The target was a cupin domain-containing protein from Sphaerochaeta.

Target sequence: MNKLNYDDTTEITMAPGVSRRVLSHTPELMLVEVTFASGAIVPVHSHPHQQISYIKAGRFSFTNKGESEEAGPGDSLAFASNVEHGVSCLEDGVVLDCFTPAREDFL

Starting binder sequence: SEKEIVKRKVLKGQEVLSNVYKSGIQLDFYGNKKKAYEYLKKGMKIYLNARKNGQLLELKLKAIVAYIEWFIEKKGLVEKFKKNLEEVKKF

This is the structural model for those sequences.
């Protein structure tokens, strides 16, 4: 068991009003905490890593294939490899992103 | 419906910033300044038109402008896009 203390994690600014913290990870799994200020946007993008996003707090609109859908606390979304997605924060919040394999570009 | 209006406005905001993001890809991965500047100008033009026509969520206006400004500053393009940025920052 390899516990990571939250206070030992590093906050990295991704864009205005969006920051991430890489939490526990192995080569095959990574958990990331992403913190959003209301109004902040992550533009539509893709990556080869599969992703699950779990909404811990706030209110969001996720964009995929020209469609958007709102998500709130307790909701989760899954994105297969290379699926384009974007995130629009509607109320201050936190999203937990799980990736397989680990996002090596975050390390 | 109100829900459909919000969805359309969300998609418009994404259209603005996806062009700004593509500008970054052209600069950082391909070194293609001409194409990068076309994408950046396109993103700002879409923003101005969408703002004028009420096609953006009000809570997003400041965030979109902040993203565009942050991008221009981060890429060292302030001198080149000074007038465009001034126009984008007018409300």
């Amino acid at each position: 068991m390899n516990k990571l203390n939250y206070d030992d994690t590093t906050e990295i600014t991704m864009a205005p009003g969006v920051s991430r913290r890489v939490l526990s990870h192995t080569p095959e799994l990574m958990l990331v905490e992403v913190t959003f200020a209301s109004g902040a946007i992550v533009p539509v993008h893709s990556h080869p890593h599969q992703q699950i996003s779990y909404i811990k707090a706030g209110r969001f609109s996720f964009t995929n294939k020209g469609e958007s859908e709102e998500a709130g606390p307790g909701d989760s979304l899954a994105f297969a490899s290379n699926v384009e997605h974007g995130v629009s924060c509607l109320e201050d919040g936190v999203v937990l992103d799980c990736f397989t394999p680990a996002r090596e570009d975050f390390l | 419906s109100e829900k459909e209006i919000v969805k359309r406005k969300v998609l418009k905001g994404q259209e603005v910033l996806s062009n700004v993001y593509k500008s970054g890809i052209q600069l950082d991965f391909y070194g293609n300044k001409k194409k990068a500047y076309e994408y950046l100008k396109k993103g700002m033009k879409i923003y101005l038109n969408a703002r004028k026509n009420g096609q953006l969520l009000e809570l997003k206006l400041k965030a979109i402008v902040a993203y565009i400004e942050w991008f221009i500053e981060k890429k060292g393009l302030v001198e080149k896009f000074k007038k465009n940025l001034e126009e984008v920052k007018k409300f």

Every structure and binding outcome described here was computed rather than measured by experiment.

## Mutant 1: Leu59Ile

Binder Leu59, on helix 3, only grazed target Ser38, Gly39, Cys89 and Leu90. The Leu59Ile mutant showed improved predicted binding and became the working design. Isoleucine packed against target Gly39 and Leu90, suggesting that branching nearer the backbone fitted this surface more closely.

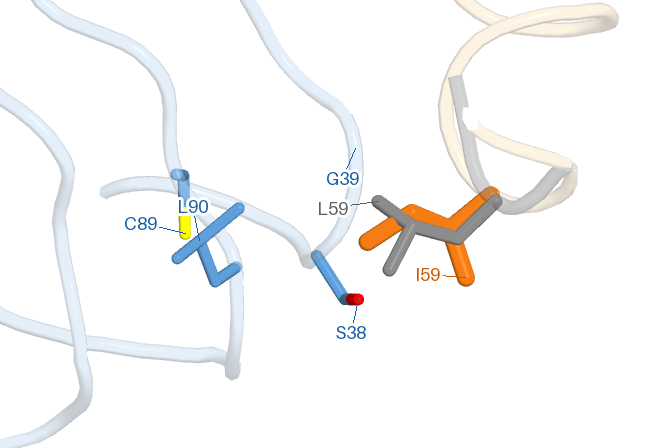
Leu59Ile beside target Ser38, Gly39, Cys89 and Leu90, with the old side chain gray, the new one orange and target residues blue. Each close-up shows one of several predicted models, with close polar atoms joined by dashes; only those that persist from model to model count as bonds in the text.

## Mutant 2: Val6Phe

Binder Val6, on helix 1, lay just within reach of target Glu70. For Val6Phe, predicted affinity stayed about level with the working design, and the edit was not kept. The ring rested on target Glu70 and Leu90, but binder Ile59 lost its packing on target Gly39, so gain and loss may have cancelled.

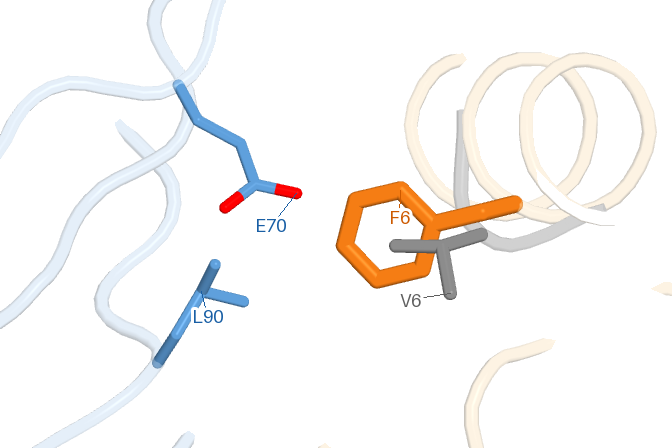
Val6Phe beside target Glu70 and Leu90.

## Mutant 3: Val10Ile + Lys80Arg

Binder Val10 packed against target Ser61, while Lys80, on helix 4, had no lasting target contact. The computed verdict on Val10Ile + Lys80Arg was improved binding, and both edits entered the working design. Ile10 still met target Ser61, and Arg80 stayed clear of the interface. An extra methyl group might have tightened the fit, but neither edit was tested alone.

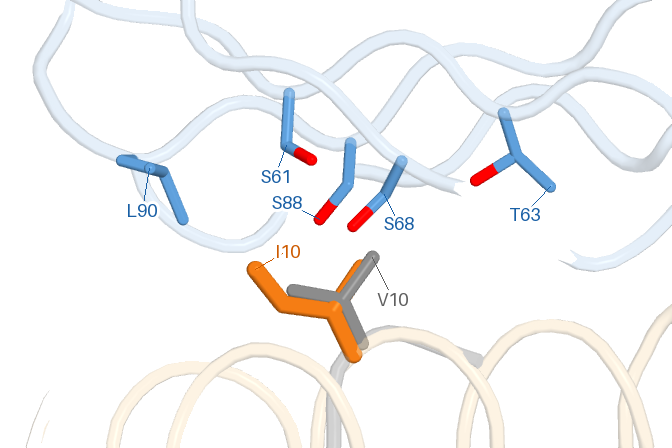
Val10Ile among target Ser61, Thr63, Ser68, Ser88 and Leu90.

## Mutant 4: Ile10Tyr + Ile59Tyr

Binder Ile10 rested on target Ser61, and Ile59 on target Gly39 and Leu90. Ile10Tyr + Ile59Tyr greatly destabilized the modelled complex and was discarded. No reliable binding arrangement emerged. Either ring may have been too bulky for a site that accommodated isoleucine.

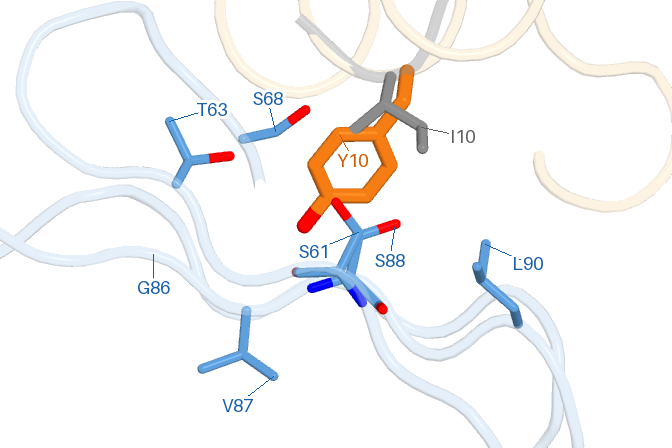
Ile10Tyr, overlaid on the earlier pose, near target Ser61, Thr63 and Ser88.

## Mutant 5: Ala66Pro

Binder Ala66, on helix 3, lay against target Pro16. In the model, Ala66Pro appeared to leave the binder worse at binding, and alanine was retained. Proline kept that contact, and binder Gln14 even gained packing on target Thr63 and a hydrogen bond to Ser88. The contacts therefore did not explain the decline; proline, lacking a backbone amide hydrogen, may have strained the helix.

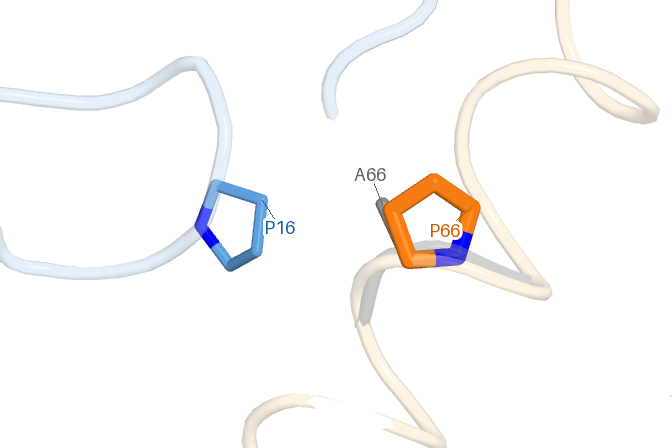
Ala66Pro beside target Pro16.

## Mutant 6: Leu11Gln + Leu17Phe

On helix 1, binder Leu11 contacted target Gly66, and Leu17 covered target Ile41 and Pro43. Given Leu11Gln + Leu17Phe, the binder was expected to bind far worse, so neither edit was kept. The model could not place it with confidence. Added polarity at 11, added bulk at 17, or both could have disrupted the packing.

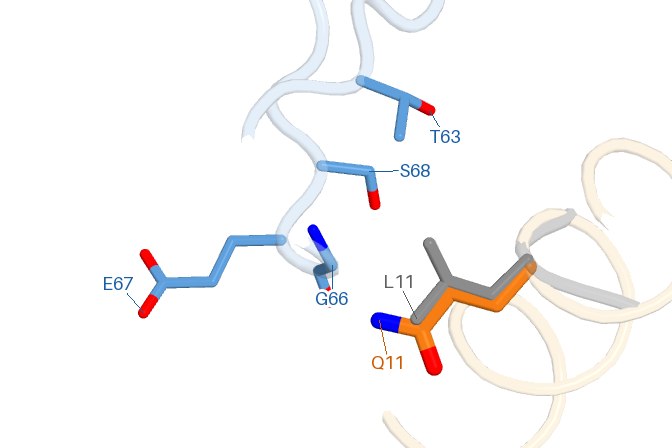
Leu11Gln, overlaid on the earlier pose, near target Thr63, Gly66, Glu67 and Ser68.

## Mutant 7: Ile59Val + Ala66Gly

Binder Ile59 met target Gly39 and Leu90, while Ala66 met target Pro16. The Ile59Val + Ala66Gly mutant showed sharply reduced predicted binding and was dropped. Its position on the target was uncertain. Both edits removed nonpolar surface, and glycine tends to loosen helices, but their effects could not be separated.

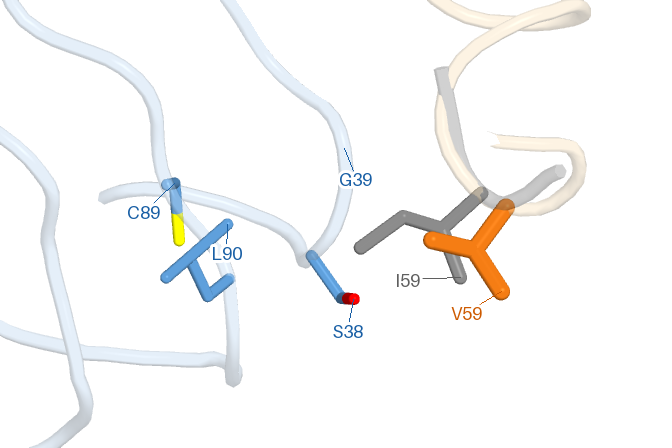
Ile59Val, overlaid on the earlier pose, near target Ser38, Gly39, Cys89 and Leu90.

## Mutant 8: Lys35Gln

Binder Lys35, on helix 2, made no persistent contact with the target. For Lys35Gln, predicted affinity fell steeply, and lysine stayed. No dependable complex was obtained, a result the contacts left unexplained. An effect on the binder's fold or overall charge was possible.

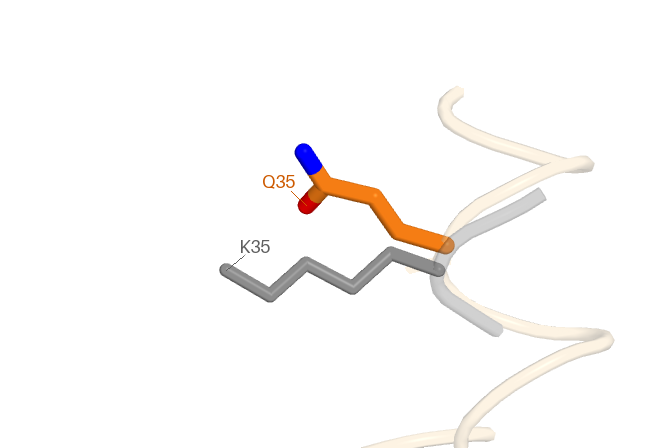
Lys35Gln, overlaid on the earlier pose, with no target residue near enough to draw.

## Mutant 9: Lys60Ala

Binder Lys60, on helix 3, hydrogen-bonded to target Ser88 and to the backbone of Gly39, Ala40 and Cys89, and packed on Gly39 and Ile41. The computed verdict on Lys60Ala was greatly improved binding, and it became the working design. Alanine merely brushed target Gly39 and Ile41, while binder Gln14 gained packing on target Thr63 and a hydrogen bond to Ser88. Those gains had also accompanied Ala66Pro, so they were unlikely to be the whole reason. Burying lysine's charge and immobilizing its long chain may have cost more than its hydrogen bonds repaid.

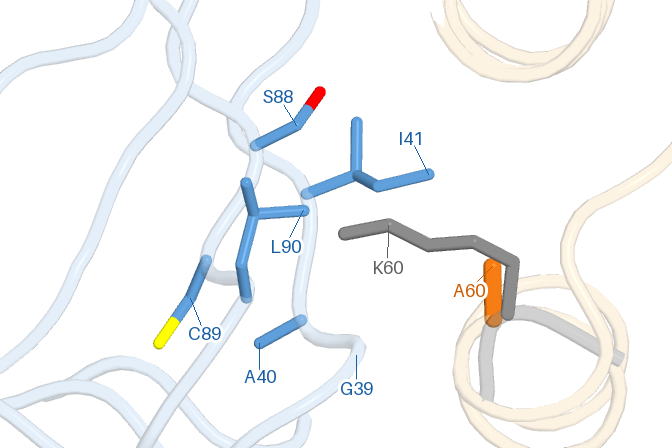
Lys60Ala among target Gly39, Ala40, Ile41, Ser88, Cys89 and Leu90.

## Mutant 10: Leu17His

Binder Leu17 sat on target Ile41 and Pro43. Leu17His strongly destabilized the predicted complex and was set aside. Histidine reached the same residues, but binder Tyr67 lost its packing on target Pro43. A flat, polar ring probably suited this hydrophobic patch poorly and disturbed its neighbour.

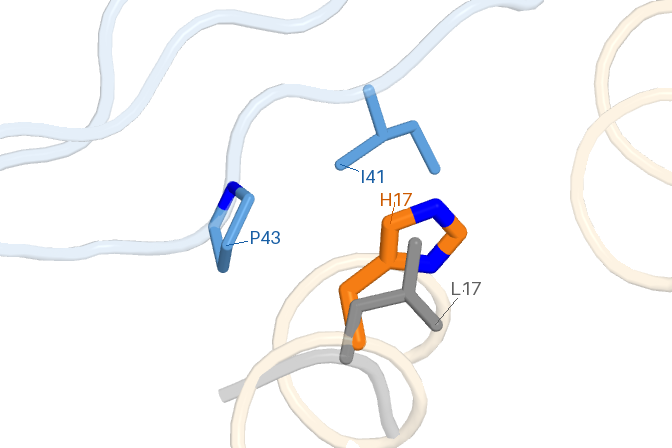
Leu17His beside target Ile41 and Pro43.

## Mutant 11: Gln14Leu

Binder Gln14, on helix 1, hydrogen-bonded to the backbone of target Val42 and Val44 and to Ser88, and packed on Thr63. In the model, Gln14Leu left the binder far worse at binding, and it was not adopted. Leucine contacted target Ile41, Thr63 and Gly86 but formed no hydrogen bonds, probably leaving the target's backbone groups covered without partners.

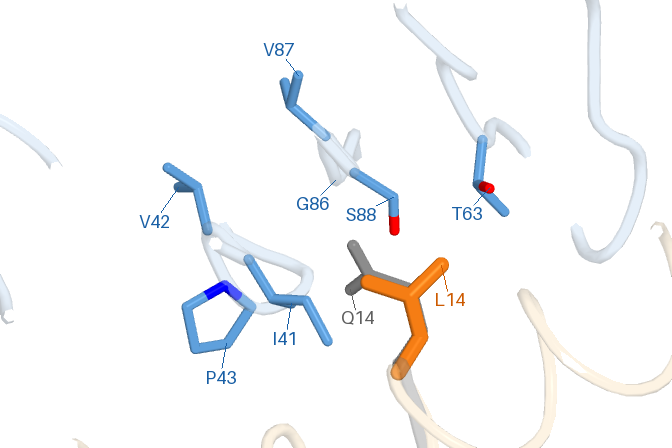
Gln14Leu among target Ile41, Val42, Thr63, Gly86 and Ser88.

## Mutant 12: Lys7Gln

Binder Lys7, on helix 1, made only glancing contact with target Ser68. With Lys7Gln, the binder was expected to bind much as before, and the working design stood. Glutamine was equally marginal, suggesting that this peripheral position did not need a charge.

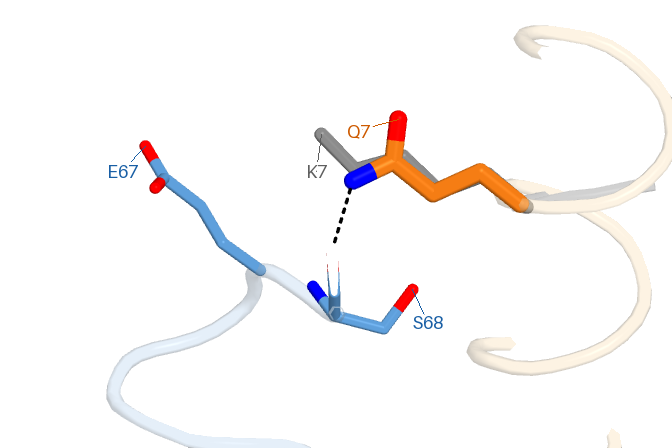
Lys7Gln near target Glu67 and Ser68.

## Mutant 13: Ile64Val

Binder Ile64, on helix 3, leaned on target Ile41. The Ile64Val mutant showed essentially unchanged predicted binding and was not carried forward. The shorter valine scarcely reached target Ile41, so this contact apparently contributed little, perhaps because binder Leu17 also covered that residue.

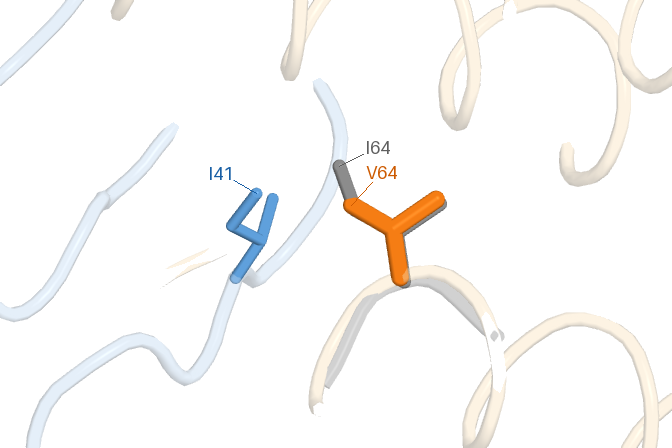
Ile64Val beside target Ile41.

## Mutant 14: Gln14Arg

Binder Gln14 linked the backbone of target Val42 and Val44 with Ser88 and lay against Thr63. For Gln14Arg, predicted affinity dropped far below that of the working design, which was retained. Arginine packed on target Ile41 and Thr63 and hydrogen-bonded to Ser61, Thr63, Ser88 and the backbone of Ser61 and Gly86. However, the bonds to target Val42 and Val44 vanished, as did the packing of binder Leu11 on target Gly66 and binder Trp70 on target Met14. The new bonds apparently could not replace the original ones.

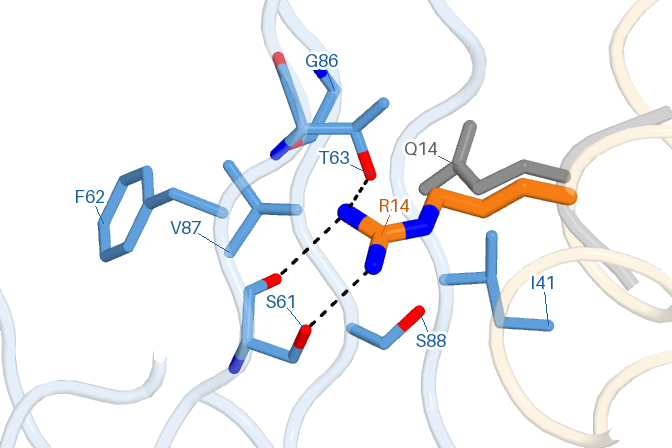
Gln14Arg among target Ile41, Ser61, Thr63, Gly86 and Ser88.

## Mutant 15: Gln14Ile

The amide of binder Gln14 bonded to target Val42, Val44 and Ser88, alongside Thr63. The computed verdict on Gln14Ile was worsened binding, and glutamine remained. Isoleucine packed on target Thr63 and Gly86 without hydrogen bonding. Binder Ser18 picked up a bond to the target Val44 backbone, which may explain why the loss was milder than with leucine.

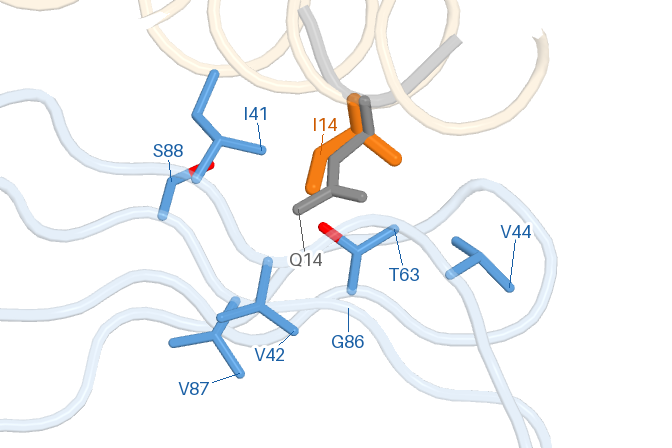
Gln14Ile among target Val42, Val44, Thr63 and Gly86.

## Mutant 16: Gln14Tyr

This edit again replaced the binder glutamine that contacted target Val42, Val44, Thr63 and Ser88. Gln14Tyr severely destabilized the modelled complex and was rejected. Tyrosine packed on target Ile41, Val44, Thr63, Gly86 and Val87, and hydrogen-bonded to Ser88 and the backbone of Ser61, Gly86, Val87 and Ser88. Like arginine, it missed the backbone of target Val42 and Val44, suggesting that the placement of bonds mattered more than their abundance.

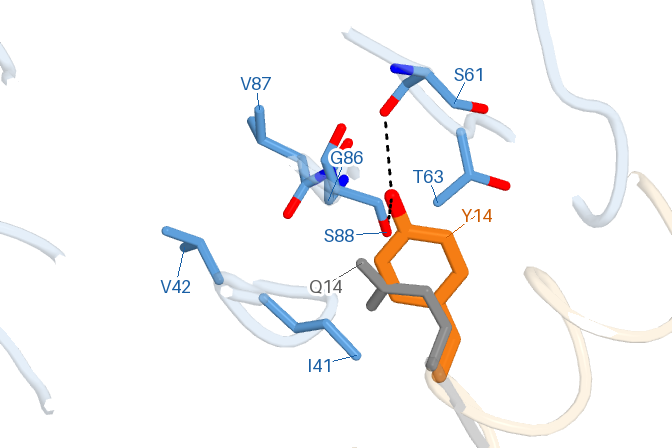
Gln14Tyr among target Ile41, Ser61, Thr63, Gly86, Val87 and Ser88.

## Mutant 17: Ile59Lys + Ala66Ile

Binder Ile59 packed against target Gly39 and Leu90, and Ala66 against target Pro16. In the model, Ile59Lys + Ala66Ile appeared to weaken binding, and neither edit was kept. Both new residues preserved those contacts. Lys59 added a hydrogen bond to the target Leu90 backbone but lay close to target Arg59, and binder Trp70 lost its contact with target Met14. Charge repulsion, extra bulk at 66, or both may have been responsible.

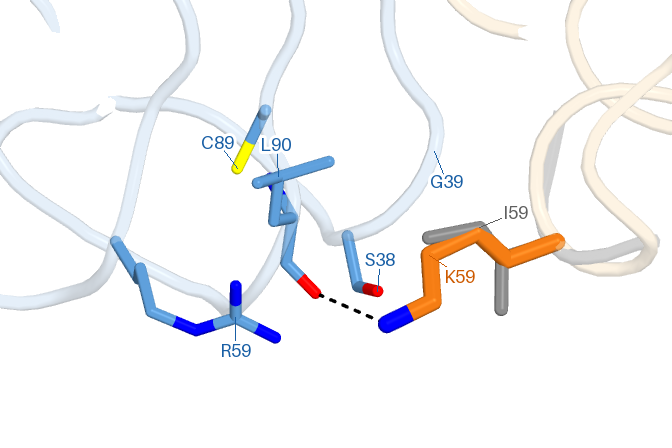
Ile59Lys near target Gly39, Arg59 and Leu90.

## Mutant 18: Gln14Ala + Tyr21Asp

Binder Gln14 engaged target Val42, Val44, Thr63 and Ser88, while Tyr21, further along helix 1, lay on target Pro43 and His45. Given Gln14Ala + Tyr21Asp, the binder was expected to bind much more weakly, and the pair was discarded. Ala14 only skimmed target Ile41, and Asp21 kept target Pro43 but lost His45. Losing the hydrogen bonds and the aromatic packing could each have contributed.

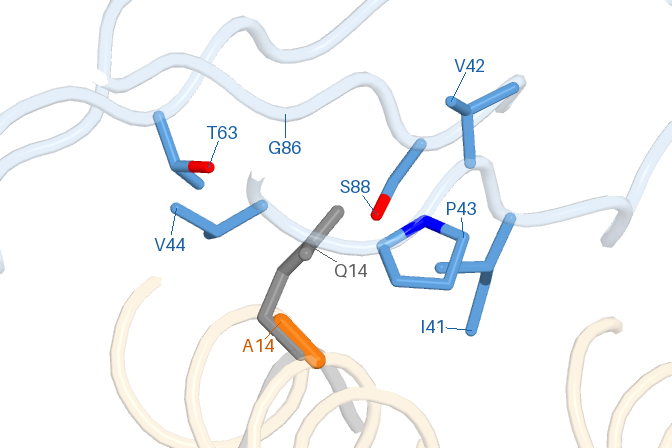
Gln14Ala near target Ile41, Val42, Val44, Thr63 and Ser88.

## The final design and what the target wanted

The best design was mutant 9, carrying Val10Ile + Leu59Ile + Lys60Ala + Lys80Arg. It was predicted to bind far better than the starting binder, with a confidently modelled interface.

Final binder sequence: SEKEIVKRKILKGQEVLSNVYKSGIQLDFYGNKKKAYEYLKKGMKIYLNARKNGQLLEIALKAIVAYIEWFIEKKGLVERFKKNLEEVKKF

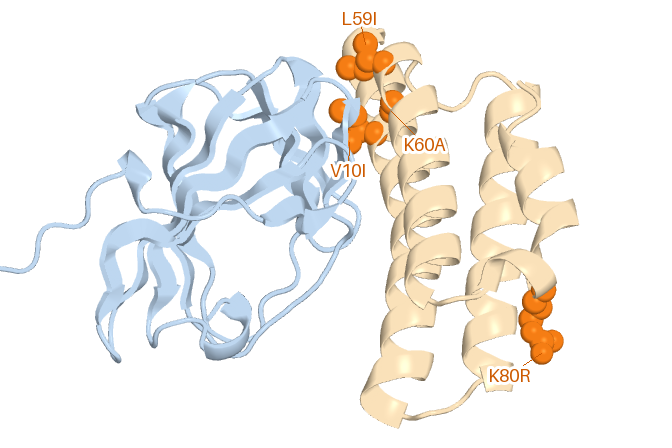
The final complex, with the target pale blue, the binder pale orange and side chains differing from the start as orange spheres.

The predictions favored an interface carried by helices 1 and 3 and centred on binder Gln14, whose amide bonded to the backbone of target Val42 and Val44; no replacement tried matched it. Around it, they favored medium-sized aliphatic side chains: binder Leu17 on target Ile41 and Pro43, Ile59 on target Gly39 and Leu90, and, on evidence from paired edits only, Ile10 on target Ser61 and Leu11 on target Thr63, Gly66 and Glu67. Small, helix-friendly alanine suited binder positions 60 and 66. Binder Tyr21, Tyr67 and Trp70 supplied aromatic packing around target Pro43, His45 and Met14 to Pro16, although none was edited alone. Binder positions 6, 7 and 64 tolerated the edits tried.

The predictions disfavored lysine at binder position 60, histidine at 17, proline at 66 and, for unclear reasons, glutamine at 35. More tentatively, they argued against bulky rings at 10 and 59 and a positive charge near target Arg59. Overall, they favored close nonpolar packing around one well-placed amide over simply adding hydrogen bonds.